The starting design is a helical minibinder of 93 residues, modelled against the ribosome maturation factor RimM from Armatimonadota.

Target sequence: MSLEEWTLVIGEIVAPFGIRGEVKVRLETDFPDRFYSLKQVCVRLPSGAMRLMEIESVRLHGLHKGQILLRFRNVGTVEMAETLRGGVLRIRPEEAVPLPPNEFYIHELIGFDVVTHEGTFIGRLKEVLRYPAHDIYVVSRVGKNEVLLPAVHEIVRAIDPQAKRIEVQLLPGLLSPDESEV

Starting binder: KARLIRMLRFRVAILYEHARANGLENMSEEGLRLFRFAQSIIGDAGRGVPDAELQRKFDALNRRNMRFFREELGEGGAEAVRRPYEAHDADSD

The two are predicted to dock like this:
């Protein structure tokens, strides 16, 4: 009965909405429509308590602000909704929205080998940082400083899920052996 | 230390944003040195270099960034870079 499998965050409850138990949720997913097919979600409260809660209704209200409205089964008043404030919504990895071929979730790419077009190994994808203009791939290297690459078409050329490899184009001189030139 | 690494990584993202506007293949040698310098400071922080030394290097990076953007993009470009640097000291946990 462990809820440890619920590891992917898809939103956070920020406030009650209205008087009938709806909650306002700040989205942590690129696929807000996913909530229409989601029957249950794990809610981790600020206290650390985790509860599997059934979703009864979804309204895609406030999408331009990154928000939606949810109502959970047996949560029918503003007082009950208030107890959920700060709760983080989690799903299991296998519940993630299926992607078209050659598209990938960030969590699937962590640990992939990062290589050049010629096959030269650079390191492994450690982390992806989300910024408004573009994401940054943080690539760990054994015994060397990490390398930060923009997750853009000019740099990230291919992803091979079977080989668990990300092919990149490096800027000339970015990885100079003389990295201590400061 | 975690806050400094976050600020340095954001600085790298801003450098890439400006480099992309001019074509990544057109990046100057000084621009590449700034990327390498920022990455080295992040590495130092991960190895436990004292905070005072990290701060000195961060300040040096900021001075070089301002000079780089002024020289590469002119007066207007330096102003744009300054606004992003000043706006990003928020940890809202």
């Amino acid at each position: 009965m462990s809820l440890e499998e619920w590891t992917l965050v898809i939103g956070e409850i920020v406030a009650p909405f209205g008087i009938r138990g709806e909650v306002k949720v700040r989205l942590e997913t690129d696929f807000p429509d996913r909530f229409y097919s989601l029957k249950q979600v794990c809610v981790r409260l600020p206290s650390g308590a985790m509860r599997l809660m059934e979703i009864e209704s979804v309204r895609l209200h406030g999408l331009h602000k990154g928000q939606i409205l949810l109502r959970f089964r047996n949560v029918g008043t503003v007082e009950m909704a208030e107890t959920l404030r700060g709760g983080v919504l989690r799903i299991r990895p296998e519940e993630a929205v299926p992607l078209p071929p050659n598209e990938f979730y960030i969590h699937e790419l962590i640990g992939f080998d990062v290589v050049t077009h010629e096959g030269t190994f650079i390191g492994r994808l450690k982390e992806v940082l989300r910024y408004p203009a573009h994401d940054i791939y943080v690539v760990s290297r054994v015994g060397k400083n990490e390398v930060l690459l923009p997750a853009v078409h000019e740099i990230v050329r291919a992803i091979d899920p079977q080989a668990k490899r990300i092919e990149v184009q490096l800027l000339p001189g970015l990885l100079s052996p003389d990295e201590s030139e400061v | 230390k975690a806050r400094l690494i976050r600020m340095l990584r954001f600085r790298v993202a801003i450098l890439y944003e400006h480099a992309r506007a001019n074509g990544l293949e057109n990046m100057s040698e000084e621009g590449l040195r700034l990327f390498r310098f920022a990455q080295s400071i992040i590495g130092d922080a991960g190895r436990g270099v004292p905070d005072a030394e990290l701060q000195r290097k961060f300040d040096a990076l900021n001075r070089r960034n301002m000079r780089f953007f002024r020289e590469e993009l002119g007066e207007g470009g330096a102003e744009a870079v300054r606004r992003p640097y000043e706006a990003h000291d928020a940890d809202s946990d």

The binder's first helix lies across target strands that carry Y131, I136 and L148. The loop that follows reaches target I155 and L171, and the second helix runs from target L174 toward N145 and E146. All structures and binding effects described here come from computer prediction, not from experiment. Each step makes one mutation in the working design, the best variant so far, and is judged against it.

## Step 1: G46Q

Q: What happens when G46, in the binder's second helix, becomes glutamine?

A: Predicted affinity increases, and G46Q enters the working design. Glycine has no lasting contact with the target, whereas glutamine hydrogen-bonds to target E146. That bond plausibly helps, although the binder also shifts position.

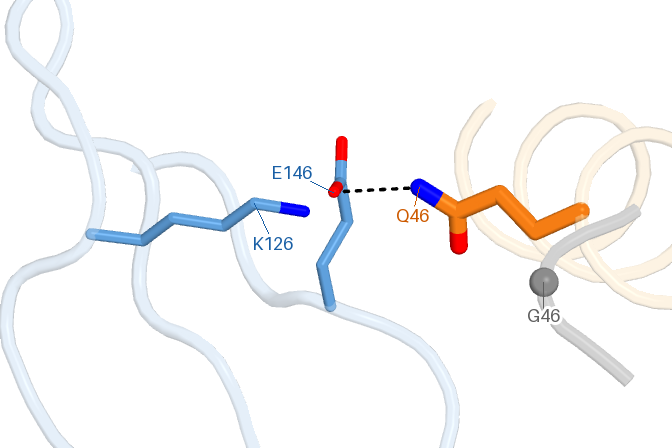
G46Q near target K126 and E146, with the old residue in gray, the new side chain in orange and target residues in blue. These views use one predicted model apiece and draw its polar contacts as dashes; the description keeps to bonds found in a majority of the models.

## Step 2: Q39M

Q: How does methionine fare in place of Q39, also in the second helix?

A: Q39M is a far poorer predicted binder and is dropped. The glutamine amide hydrogen-bonds to the backbone of target L148, which methionine cannot do in the same way. The variant has no reliable modelled placement, however, so the loss cannot be pinned on that bond.

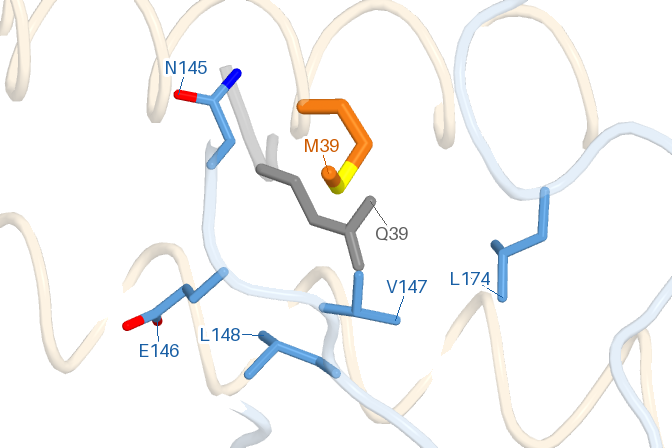
Q39M laid onto the earlier design's pose, beside target V147, L148 and L174.

## Step 3: A80V

Q: What does a branched valine do at A80, in the binder's fourth helix?

A: Predicted affinity hardly changes, so alanine stays. A80 only grazes the target around H134 and V152, and in the shifted pose valine finds no consistent partner. The position seems to contribute little.

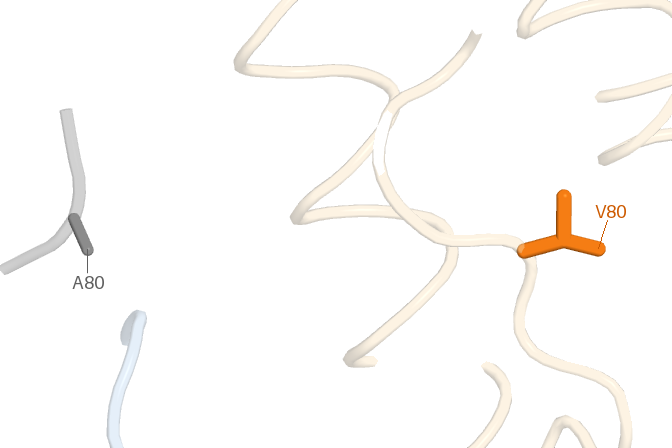
A80V with the old binder laid onto the new pose and no target residue near enough to draw.

## Step 4: R36L

Q: Suppose leucine replaces R36 in the second helix: what follows?

A: Predicted affinity decreases, and arginine is retained. R36 hydrogen-bonds to the backbone of target G173 and rests against target L174 and S176. Leucine keeps only the L174 contact, suggesting that this target loop needs a polar partner as well as nonpolar packing.

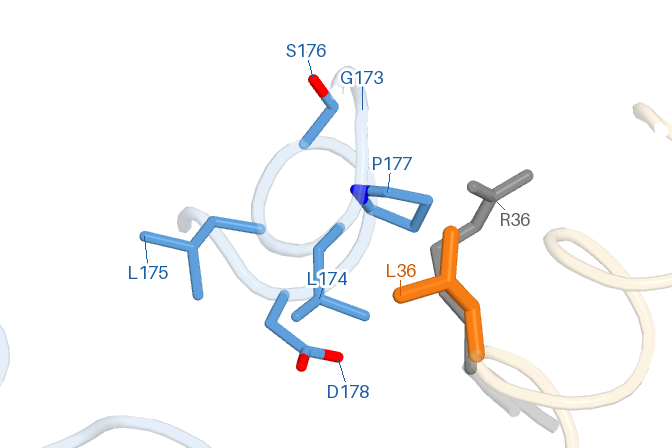
R36L beside the target stretch from G173 to D178.

## Step 5: E17F

Q: What is the effect of turning E17, in the first helix, into phenylalanine?

A: The result is a much poorer predicted binder, and E17F is set aside. Glutamate lies against target A133, while the variant cannot be placed with confidence. A rigid ring may fit badly where a flexible, charged side chain sits, but there are no dependable new contacts to confirm this.

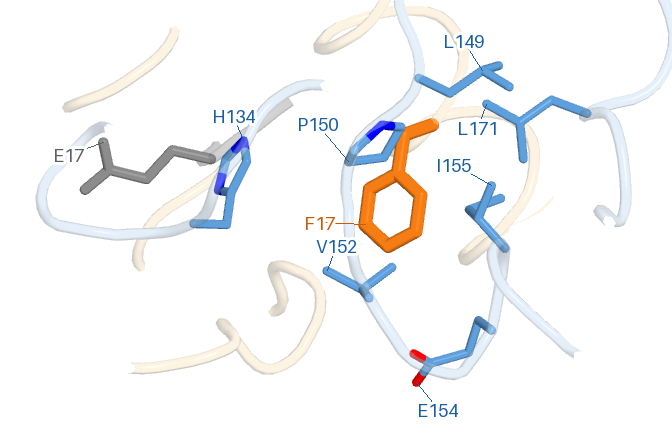
E17F laid onto the earlier design's pose, with target residues including H134, P150 and V152.

## Step 6: A13M

Q: One turn back along that helix, how does A13M compare?

A: It is a poorer predicted binder, so A13 remains. Alanine nestles against target Y131 and I136, and its backbone hydrogen-bonds to target H134. Methionine touches all three but lacks the hydrogen bond. A small side chain probably lets the helix settle more comfortably against these strands.

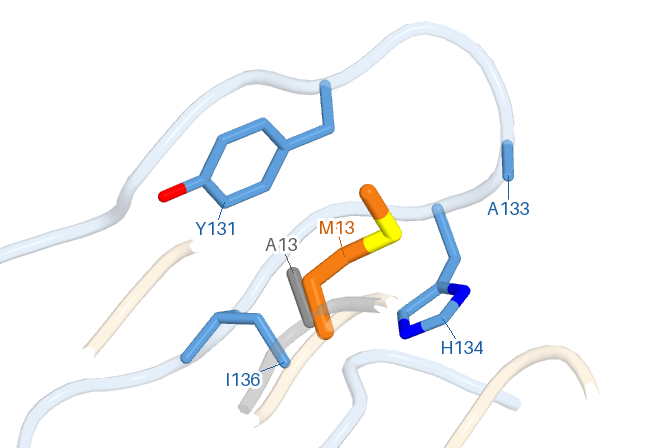
A13M among target Y131, A133, H134 and I136.

## Step 7: E86V

Q: What comes of removing a charge from the fourth helix with E86V?

A: Predicted affinity stays about level, and the mutation is not kept. In the working design's model, E86 forms a salt bridge with target R34 and meets target T29 and Y105. With valine the pose moves, leaving only glancing contact with target N102, E103 and F104. The salt bridge therefore appears dispensable.

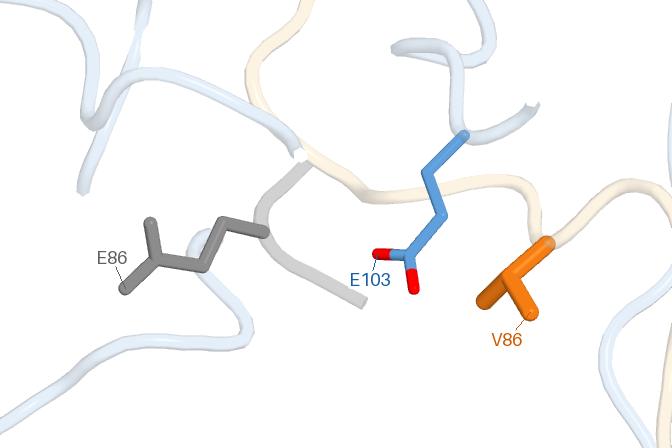
E86V near target E103, with the old binder laid onto the new pose.

## Step 8: F35I

Q: What if F35, in the second helix, becomes isoleucine?

A: Predicted affinity increases greatly, and F35I joins G46Q in the working design. Phenylalanine presses against target L174, whereas isoleucine only brushes it, and binder Q39 gains packing against target L148. The smaller side chain may let the helix seat better, though these modest contact changes do not explain so large a gain.

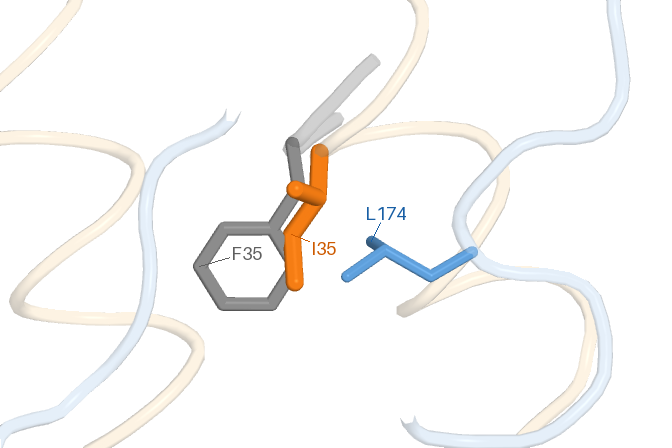
F35I beside target L174.

## Step 9: I42W

Q: How does the design respond to tryptophan at I42, further along the second helix?

A: Predicted affinity decreases sharply, so isoleucine stays. Both residues lie against target E146, and tryptophan adds a hydrogen bond to it. Yet binder Q46 loses its own bond to E146, binder R9 loses contact with target V138, and binder Q39 loses its packing against target L148. The bulky ring seems to gain its bond at its neighbours' expense.

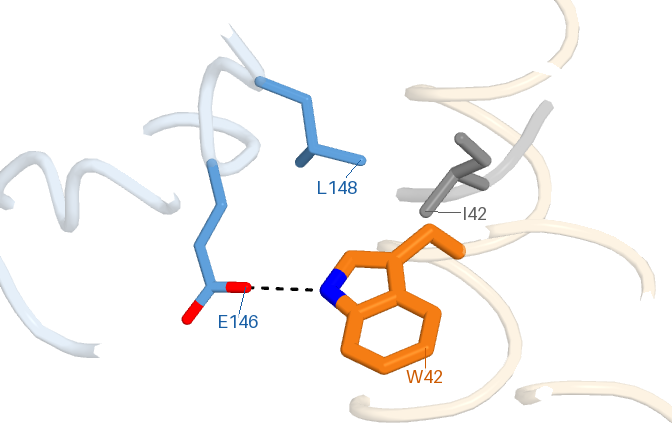
I42W with target E146 and L148.

## Step 10: Q39M

Q: With isoleucine now at binder position 35, what does Q39M do?

A: Predicted affinity is essentially unchanged, and glutamine is retained. Methionine gives up the hydrogen bond to the backbone of target L148 but preserves packing against target V147 and L148. That bond is evidently not essential here. Only F35I separates this comparison from step 2, which shows how a mutation's effect can depend on a residue one helical turn away.

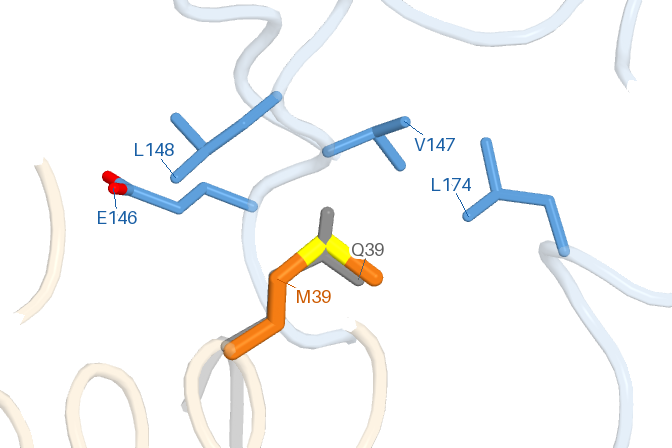
Q39M alongside target E146, V147, L148 and L174.

## Step 11: R36Q

Q: How does glutamine fare at R36 in the second helix?

A: R36Q is a comparable predicted binder and is not adopted. Arginine here hydrogen-bonds to the backbone of target G173 and S176 and forms a salt bridge with target E179. In a shifted pose, glutamine loses the bridge but hydrogen-bonds to target G173, L174 and S176. Together with the leucine result in an earlier design, this suggests that hydrogen bonding matters more than charge.

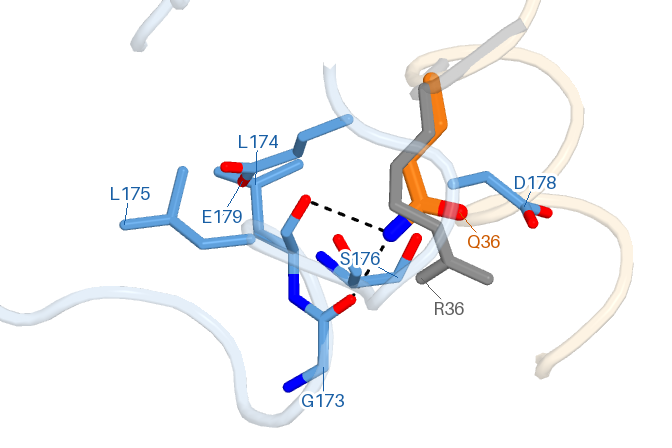
R36Q with target residues including G173, L174, S176 and E179.

## Step 12: L24Y

Q: What happens when L24, in the loop after the binder's first helix, becomes tyrosine?

A: There is little change in predicted affinity, and leucine stays. The pose shifts as tyrosine trades contact with target I155 for P150, V152 and E154. Meanwhile binder Y16, R20 and Q39 lose packing against target I136, V152 and L148, respectively. Gains and losses may roughly cancel.

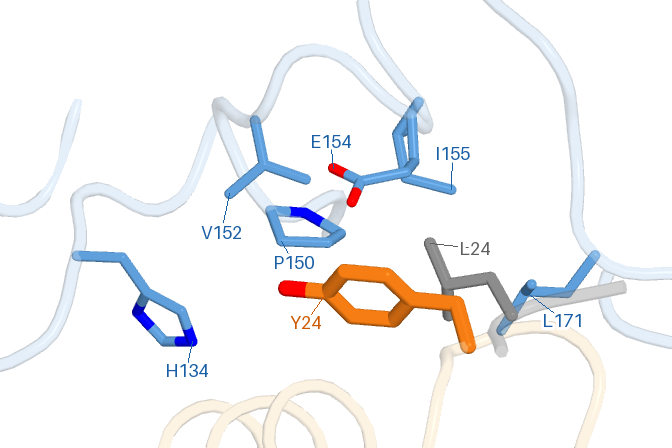
L24Y near target P150, V152, E154 and I155.

## Step 13: R20I

Q: What does exchanging R20 for isoleucine do, late in the first helix?

A: R20I is a better predicted binder and is carried forward. Arginine hydrogen-bonds to the backbone of target A133 and leans on target H134 and V152. Isoleucine keeps the packing without the bond, and as the pose adjusts, binder L24 gains contact with target E154. A compact nonpolar side chain may suit this patch better than a long, charged one.

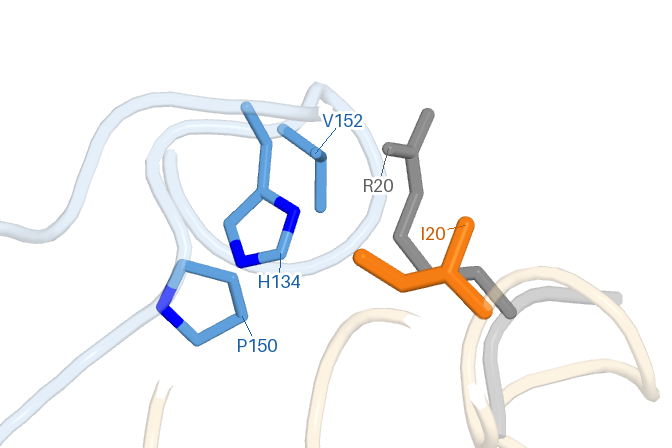
R20I by target H134, P150 and V152, with the old binder laid onto the new pose.

## Step 14: Y16M

Q: How does methionine compare with Y16 in the first helix?

A: Y16M makes a far poorer predicted binder and is discarded. Tyrosine contacts target I136, L148 and P150 and hydrogen-bonds to the L148 backbone. Methionine keeps I136 and P150 and reaches target L171, but loses both links to L148. Although binder I20 gains target P150, binder M27 and L32 part from target L171 and L174, respectively. The ring and its bond probably anchor this region.

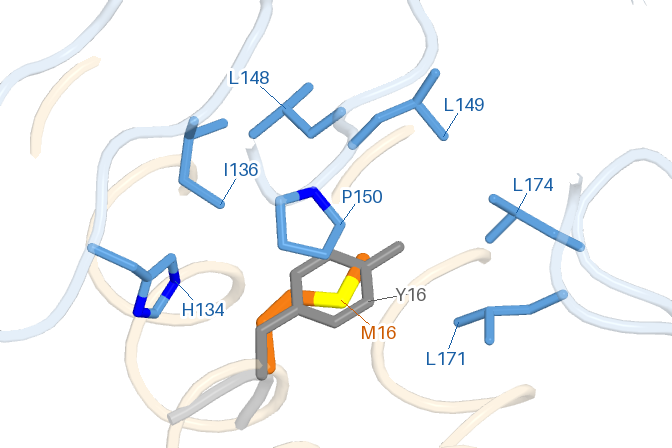
Y16M among target I136, L148, P150 and L171.

## Step 15: G43S

Q: What follows when serine replaces G43 in the second helix?

A: Predicted affinity holds roughly steady, so glycine remains. Glycine scarcely meets target N145, while serine rests against it and forms a hydrogen bond. Binder R47 loses its own bond to N145, so one partner seems simply to replace another.

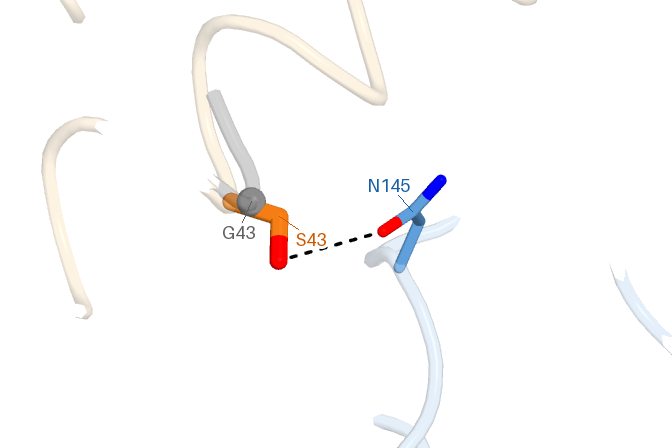
G43S next to target N145.

## Step 16: Y16W

Q: And what does tryptophan do at Y16 in the first helix?

A: Y16W is about as good a predicted binder, and tyrosine is kept. Tryptophan preserves the hydrogen bond to the backbone of target L148 and the contact with P150, while trading packing against target I136 and L148 for L171 and L174. Binder I20 also gains target P150. Set beside methionine, this points to a need for an aromatic hydrogen-bond donor, though neither variant separates the ring's contribution from the bond's.

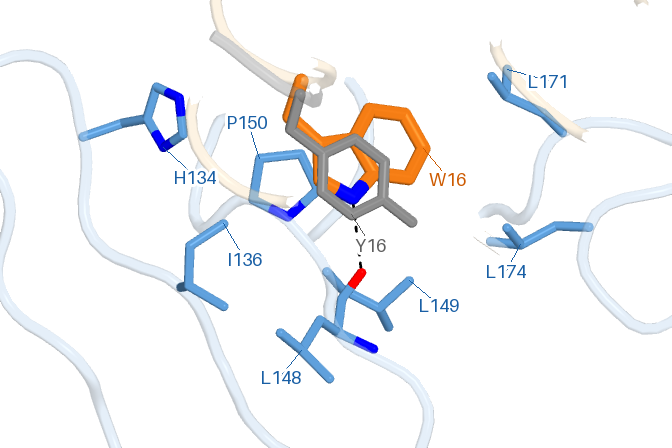
Y16W among target I136, L148, P150, L171 and L174.

## The resulting design and its lessons

The best design overall is G46Q+F35I+R20I, a far better predicted binder than the start, with a confidently modelled interface.

Final binder: KARLIRMLRFRVAILYEHAIANGLENMSEEGLRLIRFAQSIIGDAQRGVPDAELQRKFDALNRRNMRFFREELGEGGAEAVRRPYEAHDADSD

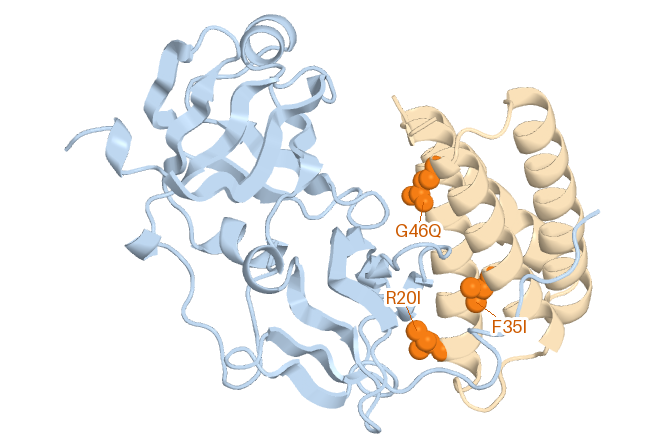
The whole final complex, with the target in pale blue, the binder in pale orange and the side chains of G46Q+F35I+R20I as orange spheres.

The predictions favor a first helix fitted closely to the target's strands, with a small residue at binder position 13, an aromatic hydrogen-bond donor at 16, glutamate over phenylalanine at 17, and a compact nonpolar residue at 20. Binder R9 forms salt bridges with target E127 and E146, though no mutation tests their worth.

On the second helix, they favor isoleucine over phenylalanine at 35, arginine or glutamine at 36 to hydrogen-bond with the target loop around G173, and glutamine at 46 to reach target E146. Glutamine is the safer choice at 39, since methionine is tolerated only once I35 is present. The changes tried at binder positions 24, 43, 80 and 86 make little predicted difference. The things to avoid, according to the models, are added bulk at 13 and 42, phenylalanine at 17, and purely nonpolar replacements at 16 and 36, where the binder's side chains bond to the target's backbone.